Designing a minibinder against an aphid reverse transcriptase domain

The target is a reverse transcriptase domain from Aphididae, with this sequence: MEKMVNKRLIWHLESSNIITKEQCGFRKNHSTIDILSTLHTDICNARNQKQHVILISFDLEKAYDMVWCNRVLKIIQTNGINGKMFLFLQNFLKNRKIQVRAHAELLKIHQTENGLPQGSVIRVTMFLLTINDIFKNIPKPTKHLLFADDCHIYCSRQNIKTTAEILQNSLDILHDWSLKTGFKFSAGKSQCITFHNRPNPNILLYLKSFLIPLGKHSAYLE

The starting binder has this sequence: SKKERLFEIFKEGFKESLSDEEAEKLAEIFMNFEKDLPDITIKELAKAFGFSEEVIEELEKLLNQ

The two are predicted to dock like this:
């Protein structure tokens, strides 16, 4: 039953173009390899244009556990999933519990349970729906890469300070997204990487007020 | 060859099972990164993309040759 519902759910999402084309995770013939190939091409093009590239790789804390069940149901309903499939998915999440009824009311009486059922094939599909809009409001020229919960942003410009300022604006937008969705970035486990041949200790990038660690690279001014 | 060693490392140690074609592509990508980037940046990139510490250690050994 669950596998058949998931197959129909996936068919609906793909035929309606609901899952962002950028998402490579859990889709046939997509992998981290596609992400790395795209990134390599962009780094080479930036080098040929004498630009500085800065990449930020995010860590989402307990991503599957932080999913709000009522948000999942709203996304499913808004995307035209109705009737028996919606009722199945509603009952599926009900077995975990009860965030659907009244979130604020439940917080007072019971500790709120978040997250998608462990070991469920539908769990992956629901997660893809919840992260689907993570980069919706990220403005150009920031580029972004998505593979399941592996999230990256990067930008290239002639001036490294300008590059960092563009990325800081994108980080602030992503922080706002995390507040609206309940996902939580770990700034300390996230990484900032620069792709140029000289040391540059002058870049400071933050998720809200927490510094993202800058990856070290060798000095090449010799 | 260094590409062949990368292929073996990725076949055994990547965070998900790779086909031979996928491992070959990933080895090619890392050979291109080695050509274009310092060794420390390649290690940091591998860490950022979720490679295990064991794989990162194998990469580090290979890149220091």
């Amino acid at each position: 039953m669950e596998k058949m519902v998931n197959k129909r759910l996936i068919w609906h999402l793909e035929s309606s173009n609901i899952i962002t084309k950028e998402q490579c995770g859990f889709r046939k013939n997509h992998s981290t390899i596609d992400i790395l190939s795209t990134l390599h091409t962009d780094i080479c093009n930036a080098r040929n244009q004498k630009q500085h590239v800065i990449l930020i790789s995010f860590d989402l804390e307990k991503a599957y556990d932080m999913v709000w069940c009522n948000r999942v149901l709203k996304i499913i309903q808004t995307n035209g999933i109705n009737g028996k499939m919606f009722l199945f998915l509603q009952n599926f999440l009900k077995n975990r519990k009860i965030q659907v009824r009244a979130h604020a009311e439940l917080l007072k009486i019971h500790q709120t349970e978040n997250g998608l059922p462990q070991g469920s094939v539908i769990r992956v599909t629901m997660f893809l729906l919840t992260i689907n809009d993570i980069f919706k409001n990220i403005p150009k020229p920031t580029k972004h890469l998505l593979f399941a919960d592996d999230c990256h942003i990067y930008c290239s410009r002639q001036n490294i300070k300008t590059t960092a300022e563009i990325l800081q604006n994108s980080l602030d937008i992503l922080h706002d997204w995390s507040l609206k969705t309940g996902f939580k970035f770990s700034a300390g486990k996230s990484q900032c990487i620069t792709f140029h041949n000289r040391p540059n200790p002058n870049i400071l990038l933050y998720l809200k007020s927490f510094l993202i660690p800058l990856g070290k690279h060798s000095a090449y001014l010799e | 060859s260094k590409k062949e060693r990368l292929f073996e490392i990725f076949k055994e140690g990547f965070k998900e099972s790779l086909s031979d074609e996928e491992a070959e592509k990933l080895a090619e990508i890392f050979m291109n990164f080695e050509k274009d980037l310092p060794d420390i940046t390649i290690k940091e990139l591998a860490k950022a993309f979720g490679f295990s510490e064991e794989v990162i250690e194998e990469l580090e050994k290979l890149l220091n040759q």

Every structure and every judgment of binding here comes from computation, not from experimental measurement.

The first design, Asn32Lys + Glu44Trp, is predicted to improve binding greatly. In the binder's third helix, Glu44 lies against target Gly215 and Lys216 and hydrogen-bonds to the backbone of the latter. Trp44 instead rests on Leu55 and Ile193, nonpolar residues in the target's strands that plausibly suit an aromatic ring. In the binder's second helix, Lys32 keeps the asparagine's contact with target His40 and adds a backbone hydrogen bond to it. The pose also shifts, and neither replacement can take the credit alone. This design becomes the parent sequence.

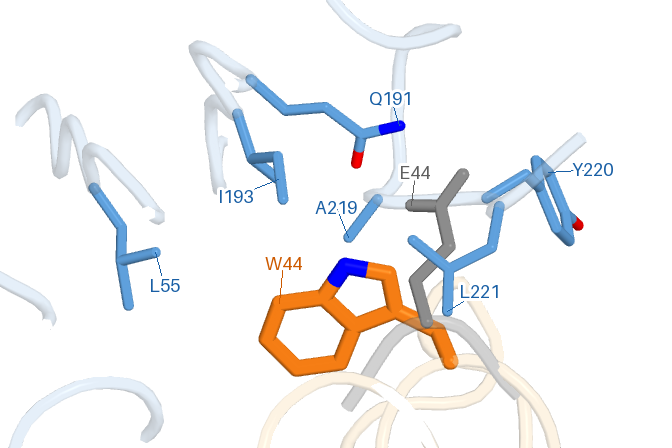
Glu44Trp near target Leu55, Gln191 and Ile193, with the old binder laid onto the new pose, the old side chain gray, the new one orange and target residues blue. In every panel, a dashed line is a polar contact in that particular model; only those that persist from model to model count as bonds in the text.

Lys25Gly + Leu26Gln + Ile40Met is expected to hurt badly. In the parent sequence, Lys25 and Leu26 of the second helix both touch target Ile33, while the binder's loop residue Ile40 leans on target Phe195. The variant cannot be placed reliably, so its contacts are unknown. Glycine removes a side chain and tends to destabilize helices, and glutamine makes a nonpolar contact polar, so either could contribute.

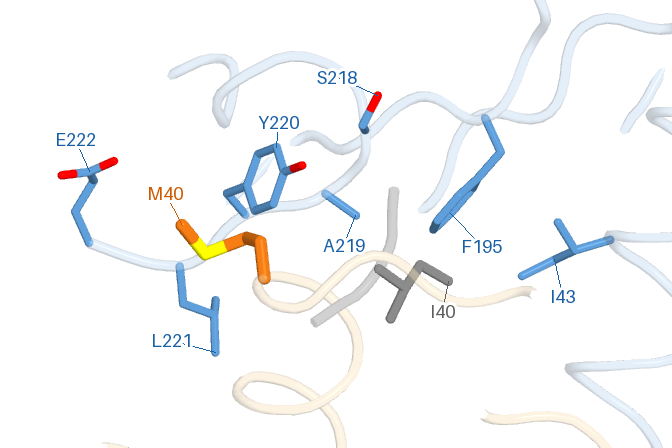
Ile40Met near target Ile43 and Phe195, with the variant laid onto the parent's pose.

The calculation also strongly disfavors Lys25Arg + Phe33Tyr + Leu45Arg, which yields no trustworthy complex. Binder Phe33 normally sits against Leu36, Leu39 and His40 of a target helix, and binder Leu45 meets the same Leu36. A hydroxyl and a charged group may be costly to bury against these leucines, though the change beside target Ile33, at binder position 25, could also matter.

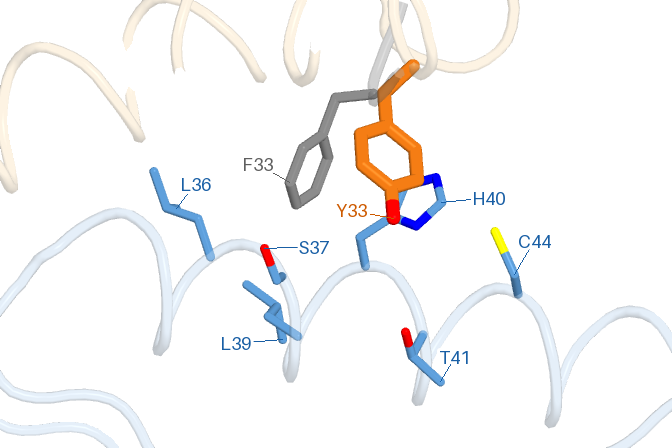
Phe33Tyr near target Leu36, Leu39 and His40, with the variant laid onto the parent's pose.

Lys25Glu + Phe33Leu + Trp44Glu is predicted to leave binding about the same. Binder Glu25 still touches target Ile33, but Leu33 keeps only target His40 and Glu44 only target Ile193. As the pose shifts, binder Ser17 and Leu18 reach target Asn29, and binder Glu22 forms a salt bridge with target Arg27. These gains may offset the losses, so the tryptophan is not indispensable in every setting. The parent sequence is retained.

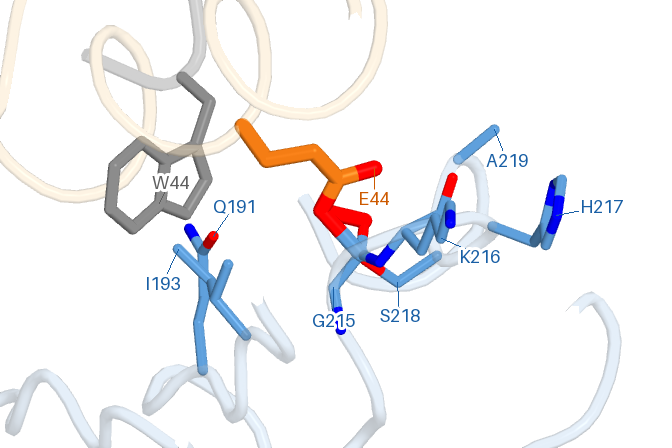
Trp44Glu near target Gln191, Ile193 and Lys216.

With Leu26Ile + Leu37Met + Ala48Leu, the calculation turns sharply against the design. Binder Ile26 preserves the contact with target Ile33. In the binder's loop, Leu37 touches target His40, Ile43 and Cys44, whereas methionine misses Cys44. In the third helix, Ala48 has a backbone hydrogen bond with target His152, while leucine merely rests against that residue. The larger side chain may keep the backbone from approaching closely.

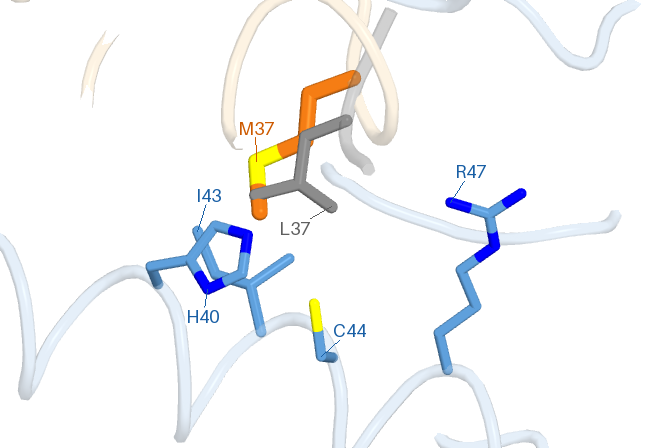
Leu37Met near target His40, Ile43, Cys44 and Arg47.

Leu37Ile + Asp39Glu is predicted to impair binding severely. Both replacements lie in the binder's loop, where Leu37 meets the target helix around Ile43 and Asp39 touches target Ser218. One moves a side-chain branch and the other lengthens an acid by a carbon. No dependable pose emerges, and the old contacts do not explain so large an effect from such modest changes.

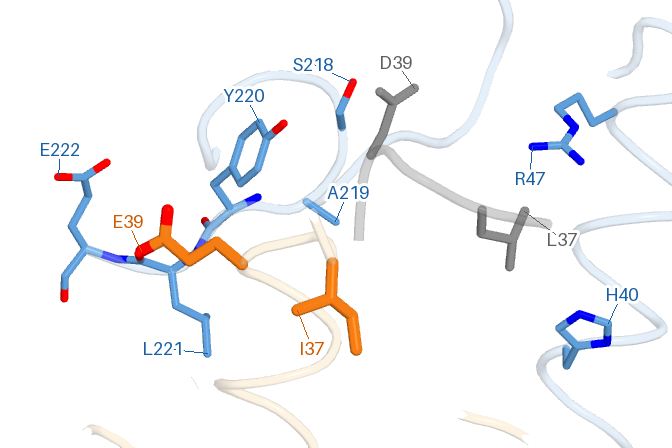
Leu37Ile + Asp39Glu near target His40, Arg47 and Ser218, with the variant laid onto the parent's pose.

For Ile40Met + Lys43Ala, the predicted loss is again large, and the binder's placement is uncertain. Lys43, in its third helix, has no consistent target contact to lose. Binder Ile40 does touch target Phe195, and methionine here has now appeared in two disfavored designs. A compact, branched side chain may fit better than a flexible one, although Ile40Met has not been tested alone.

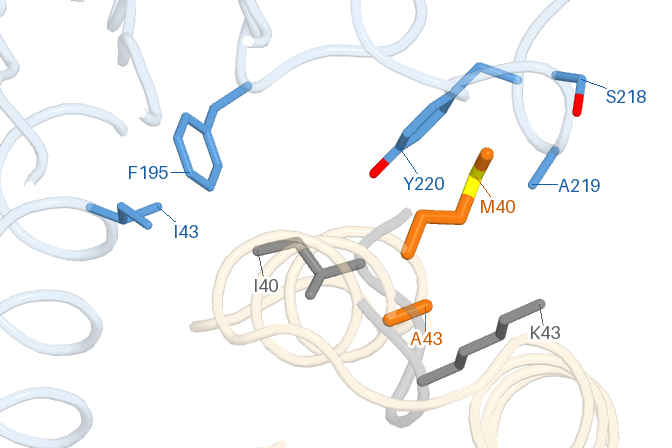
Ile40Met + Lys43Ala, with target Ile43, Phe195 and Ser218.

Asp36Tyr + Leu37Phe + Ala48Arg is strongly disfavored, leaving no credible model of the complex. Asp36, at the end of the binder's second helix, hydrogen-bonds to target His40 and has a backbone hydrogen bond with target Arg47. Tyrosine removes its carboxylate and, with Phe37, puts two rings beside this target helix. Arginine also adds bulk where binder Ala48 approaches target His152. Crowding is a reasonable guess at either site.

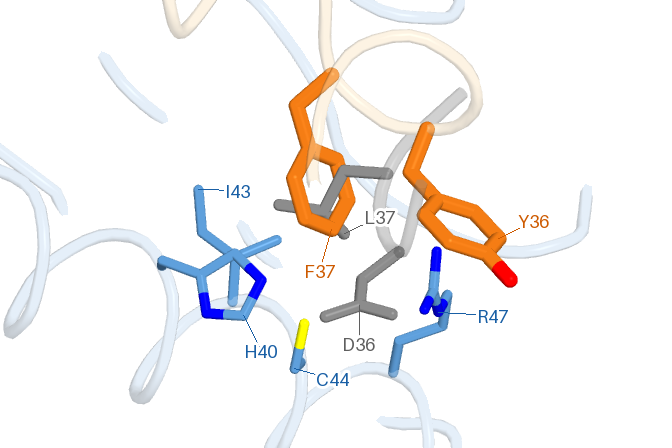
Asp36Tyr + Leu37Phe near target His40, Ile43 and Arg47, with the variant laid onto the parent's pose.

A large drop in binding is predicted for Asp39Asn + Ile40Phe + Ala48Leu. The pose shifts, and the two binder loop positions lose their hold on target Ser218 and Phe195, respectively. An aromatic ring at position 40 thus does not guarantee stacking with the target's phenylalanine. Binder Leu48 again touches target His152 without the backbone hydrogen bond, strengthening the suspicion that this position needs to stay small.

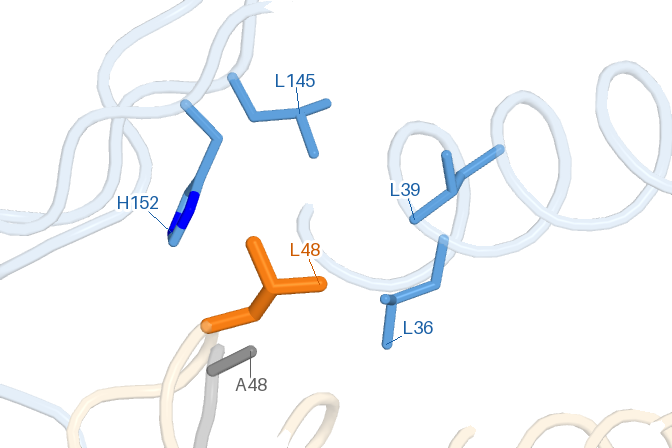
Ala48Leu near target Leu36, Leu39, Leu145 and His152.

Glu22Met + Lys25Trp is expected to hurt considerably. In the parent's second helix, Glu22 only grazes target Ile33, while Lys25 lies against it. More hydrophobic side chains might seem to suit an isoleucine, but the variant has no reliable placement. The tryptophan may be too bulky, although the old contacts cannot settle the cause.

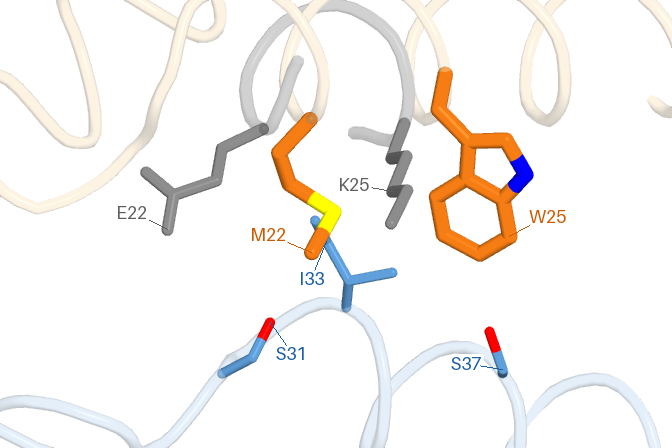
Glu22Met + Lys25Trp near target Ser31, Ile33 and Ser37, with the variant laid onto the parent's pose.

Leu37Ile + Asp39Glu + Glu58Lys is predicted to improve binding and becomes the parent sequence. In a shifted pose, binder Ile37 keeps target His40, Ile43 and Cys44 and adds Phe195. Binder Glu39, longer than aspartate, forms a salt bridge with target Arg47, touches Phe195 and makes a backbone hydrogen bond with Ser218. Elsewhere, binder Ile40 gains target Ile193, and binder Phe51 gains target Thr32.

Yet the same two loop replacements were strongly disfavored without Glu58Lys. That addition makes the difference, although position 58, in the binder's fourth helix, has no steady target contact before or after. An indirect effect on charge or folding is possible, as is sensitivity in the calculation, but the contacts do not explain it.

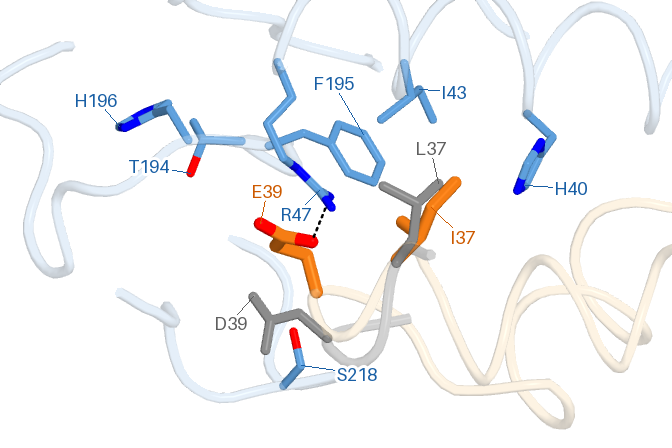
Leu37Ile + Asp39Glu near target His40, Ile43, Arg47, Phe195 and Ser218.

Against this new parent sequence, Lys25Glu + Phe49Glu + Glu54Asp is heavily disfavored and gives no dependable pose. Phe49, in the binder's third helix, nestles among target Leu36, Leu39, Leu145 and His152, where a carboxylate would probably be costly to bury. It is the likeliest cause, since binder Glu54 has no regular target contact and Lys25Glu appeared earlier in a neutral design.

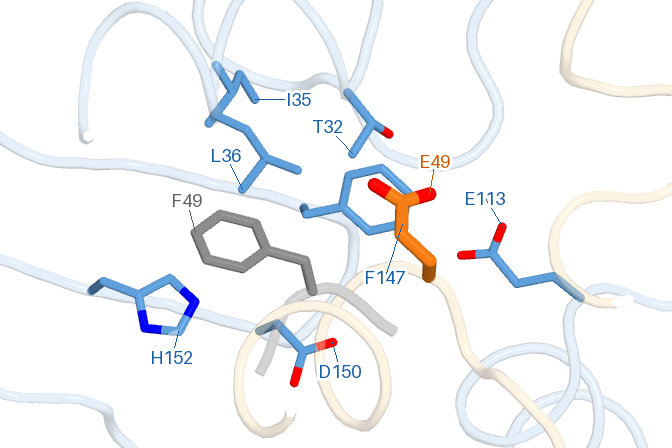
Phe49Glu near target Leu36, Phe147, Asp150 and His152, with the variant laid onto the parent's pose.

Ala48Lys + Glu53Val is predicted to impair binding greatly, and the binder adopts a different pose. Its Lys48 gives up target His152, instead touching target Thr32 and Phe147 and hydrogen-bonding to the backbone of Arg27. Binder Val53 loses the glutamate's faint contact with target Gln111 and Thr112. A long side chain at 48 may not fit the original arrangement, and new contacts need not mean a better design.

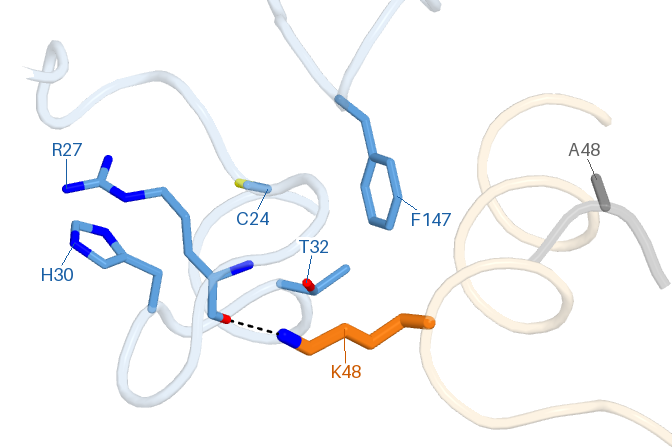
Ala48Lys near target Arg27, Thr32 and Phe147, with the old binder laid onto the new pose.

The calculation strongly disfavors Phe33Thr + Trp44Tyr + Ser52His, for which the pose is unresolved. Threonine offers much less nonpolar surface than binder Phe33 presents to target Leu36 and Leu39. Tyrosine may not reproduce the fit of binder Trp44, which now touches target Leu55, Ile193 and His217 and hydrogen-bonds to Gln191. Histidine adds bulk where binder Ser52 meets the target loop at Thr112 and Glu113. Their effects cannot be separated.

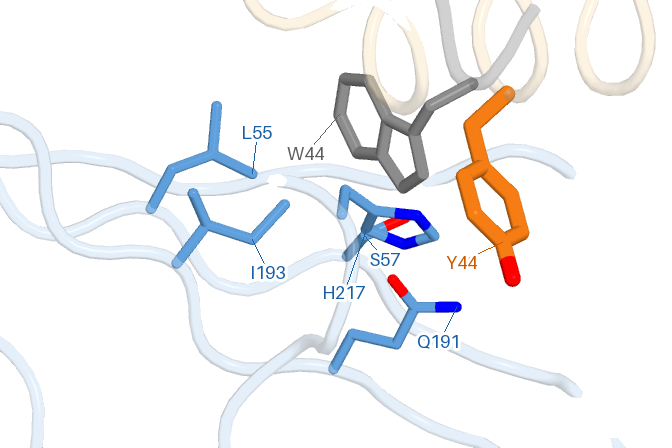
Trp44Tyr near target Leu55, Gln191, Ile193 and His217, with the variant laid onto the parent's pose.

Glu22Leu + Ile37Val + Phe51Ile is expected to hurt substantially, with no convincing placement on the target. Valine shortens binder Ile37, which spans target His40, Ile43, Cys44 and Phe195, and isoleucine removes the ring that binder Phe51 rests on target Thr32. Both could leave gaps, while Leu22 removes a binder charge beside target Ile33.

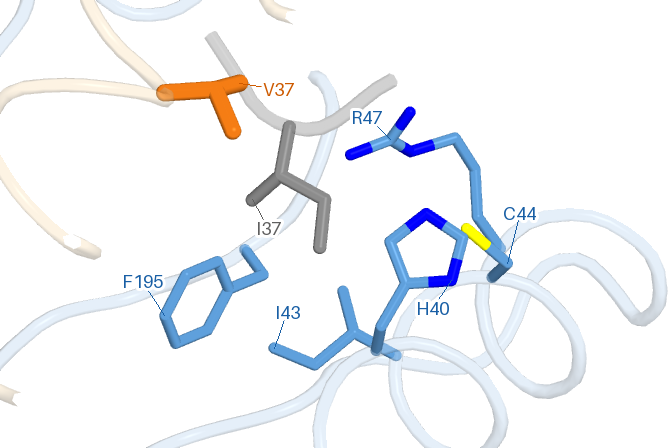
Ile37Val near target His40, Ile43, Cys44 and Phe195, with the variant laid onto the parent's pose.

The best design overall carries Asn32Lys + Leu37Ile + Asp39Glu + Glu44Trp + Glu58Lys. It is predicted to bind far better than the starting binder, and its interface is modelled with confidence. Its sequence is: SKKERLFEIFKEGFKESLSDEEAEKLAEIFMKFEKDIPEITIKWLAKAFGFSEEVIEKLEKLLNQ

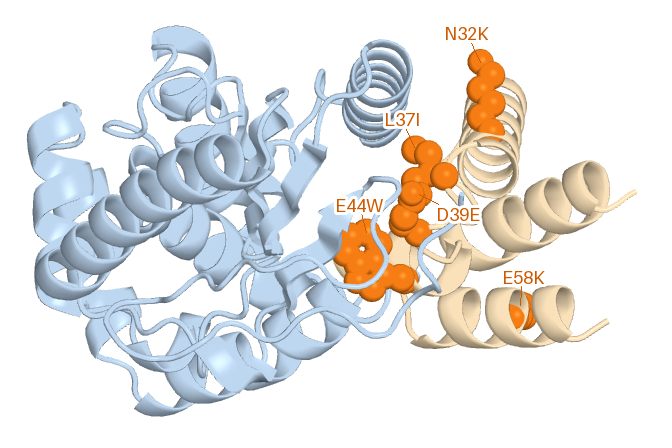
The whole final complex, with the target pale blue, the binder pale orange and side chains that differ from the start as orange spheres.

The predictions favor a binder that covers the target's helical face from Ile33 to Cys44, and the neighboring strands, with well-fitted nonpolar side chains. Binder Leu26, Ile29, Phe33, Leu45 and Phe49 cover target Ile33, Leu36 and Leu39. Isoleucines at binder positions 37 and 40 meet target Phe195, and Trp44 covers target Leu55 and Ile193, though a design without it scores comparably in a shifted pose. Around this core, the favored design places Lys32 and Asp36 at target His40, Glu39 at target Arg47, and a small Ala48 whose backbone can approach target His152. Its Ile37 and Glu39 are favored only in company with Lys58.

The predictions argue against charged or polar replacements at binder positions 33, 45 and 49, larger side chains at 48, and methionine or phenylalanine at 40. Because every design combines replacements, these preferences remain inferences about the computed interface.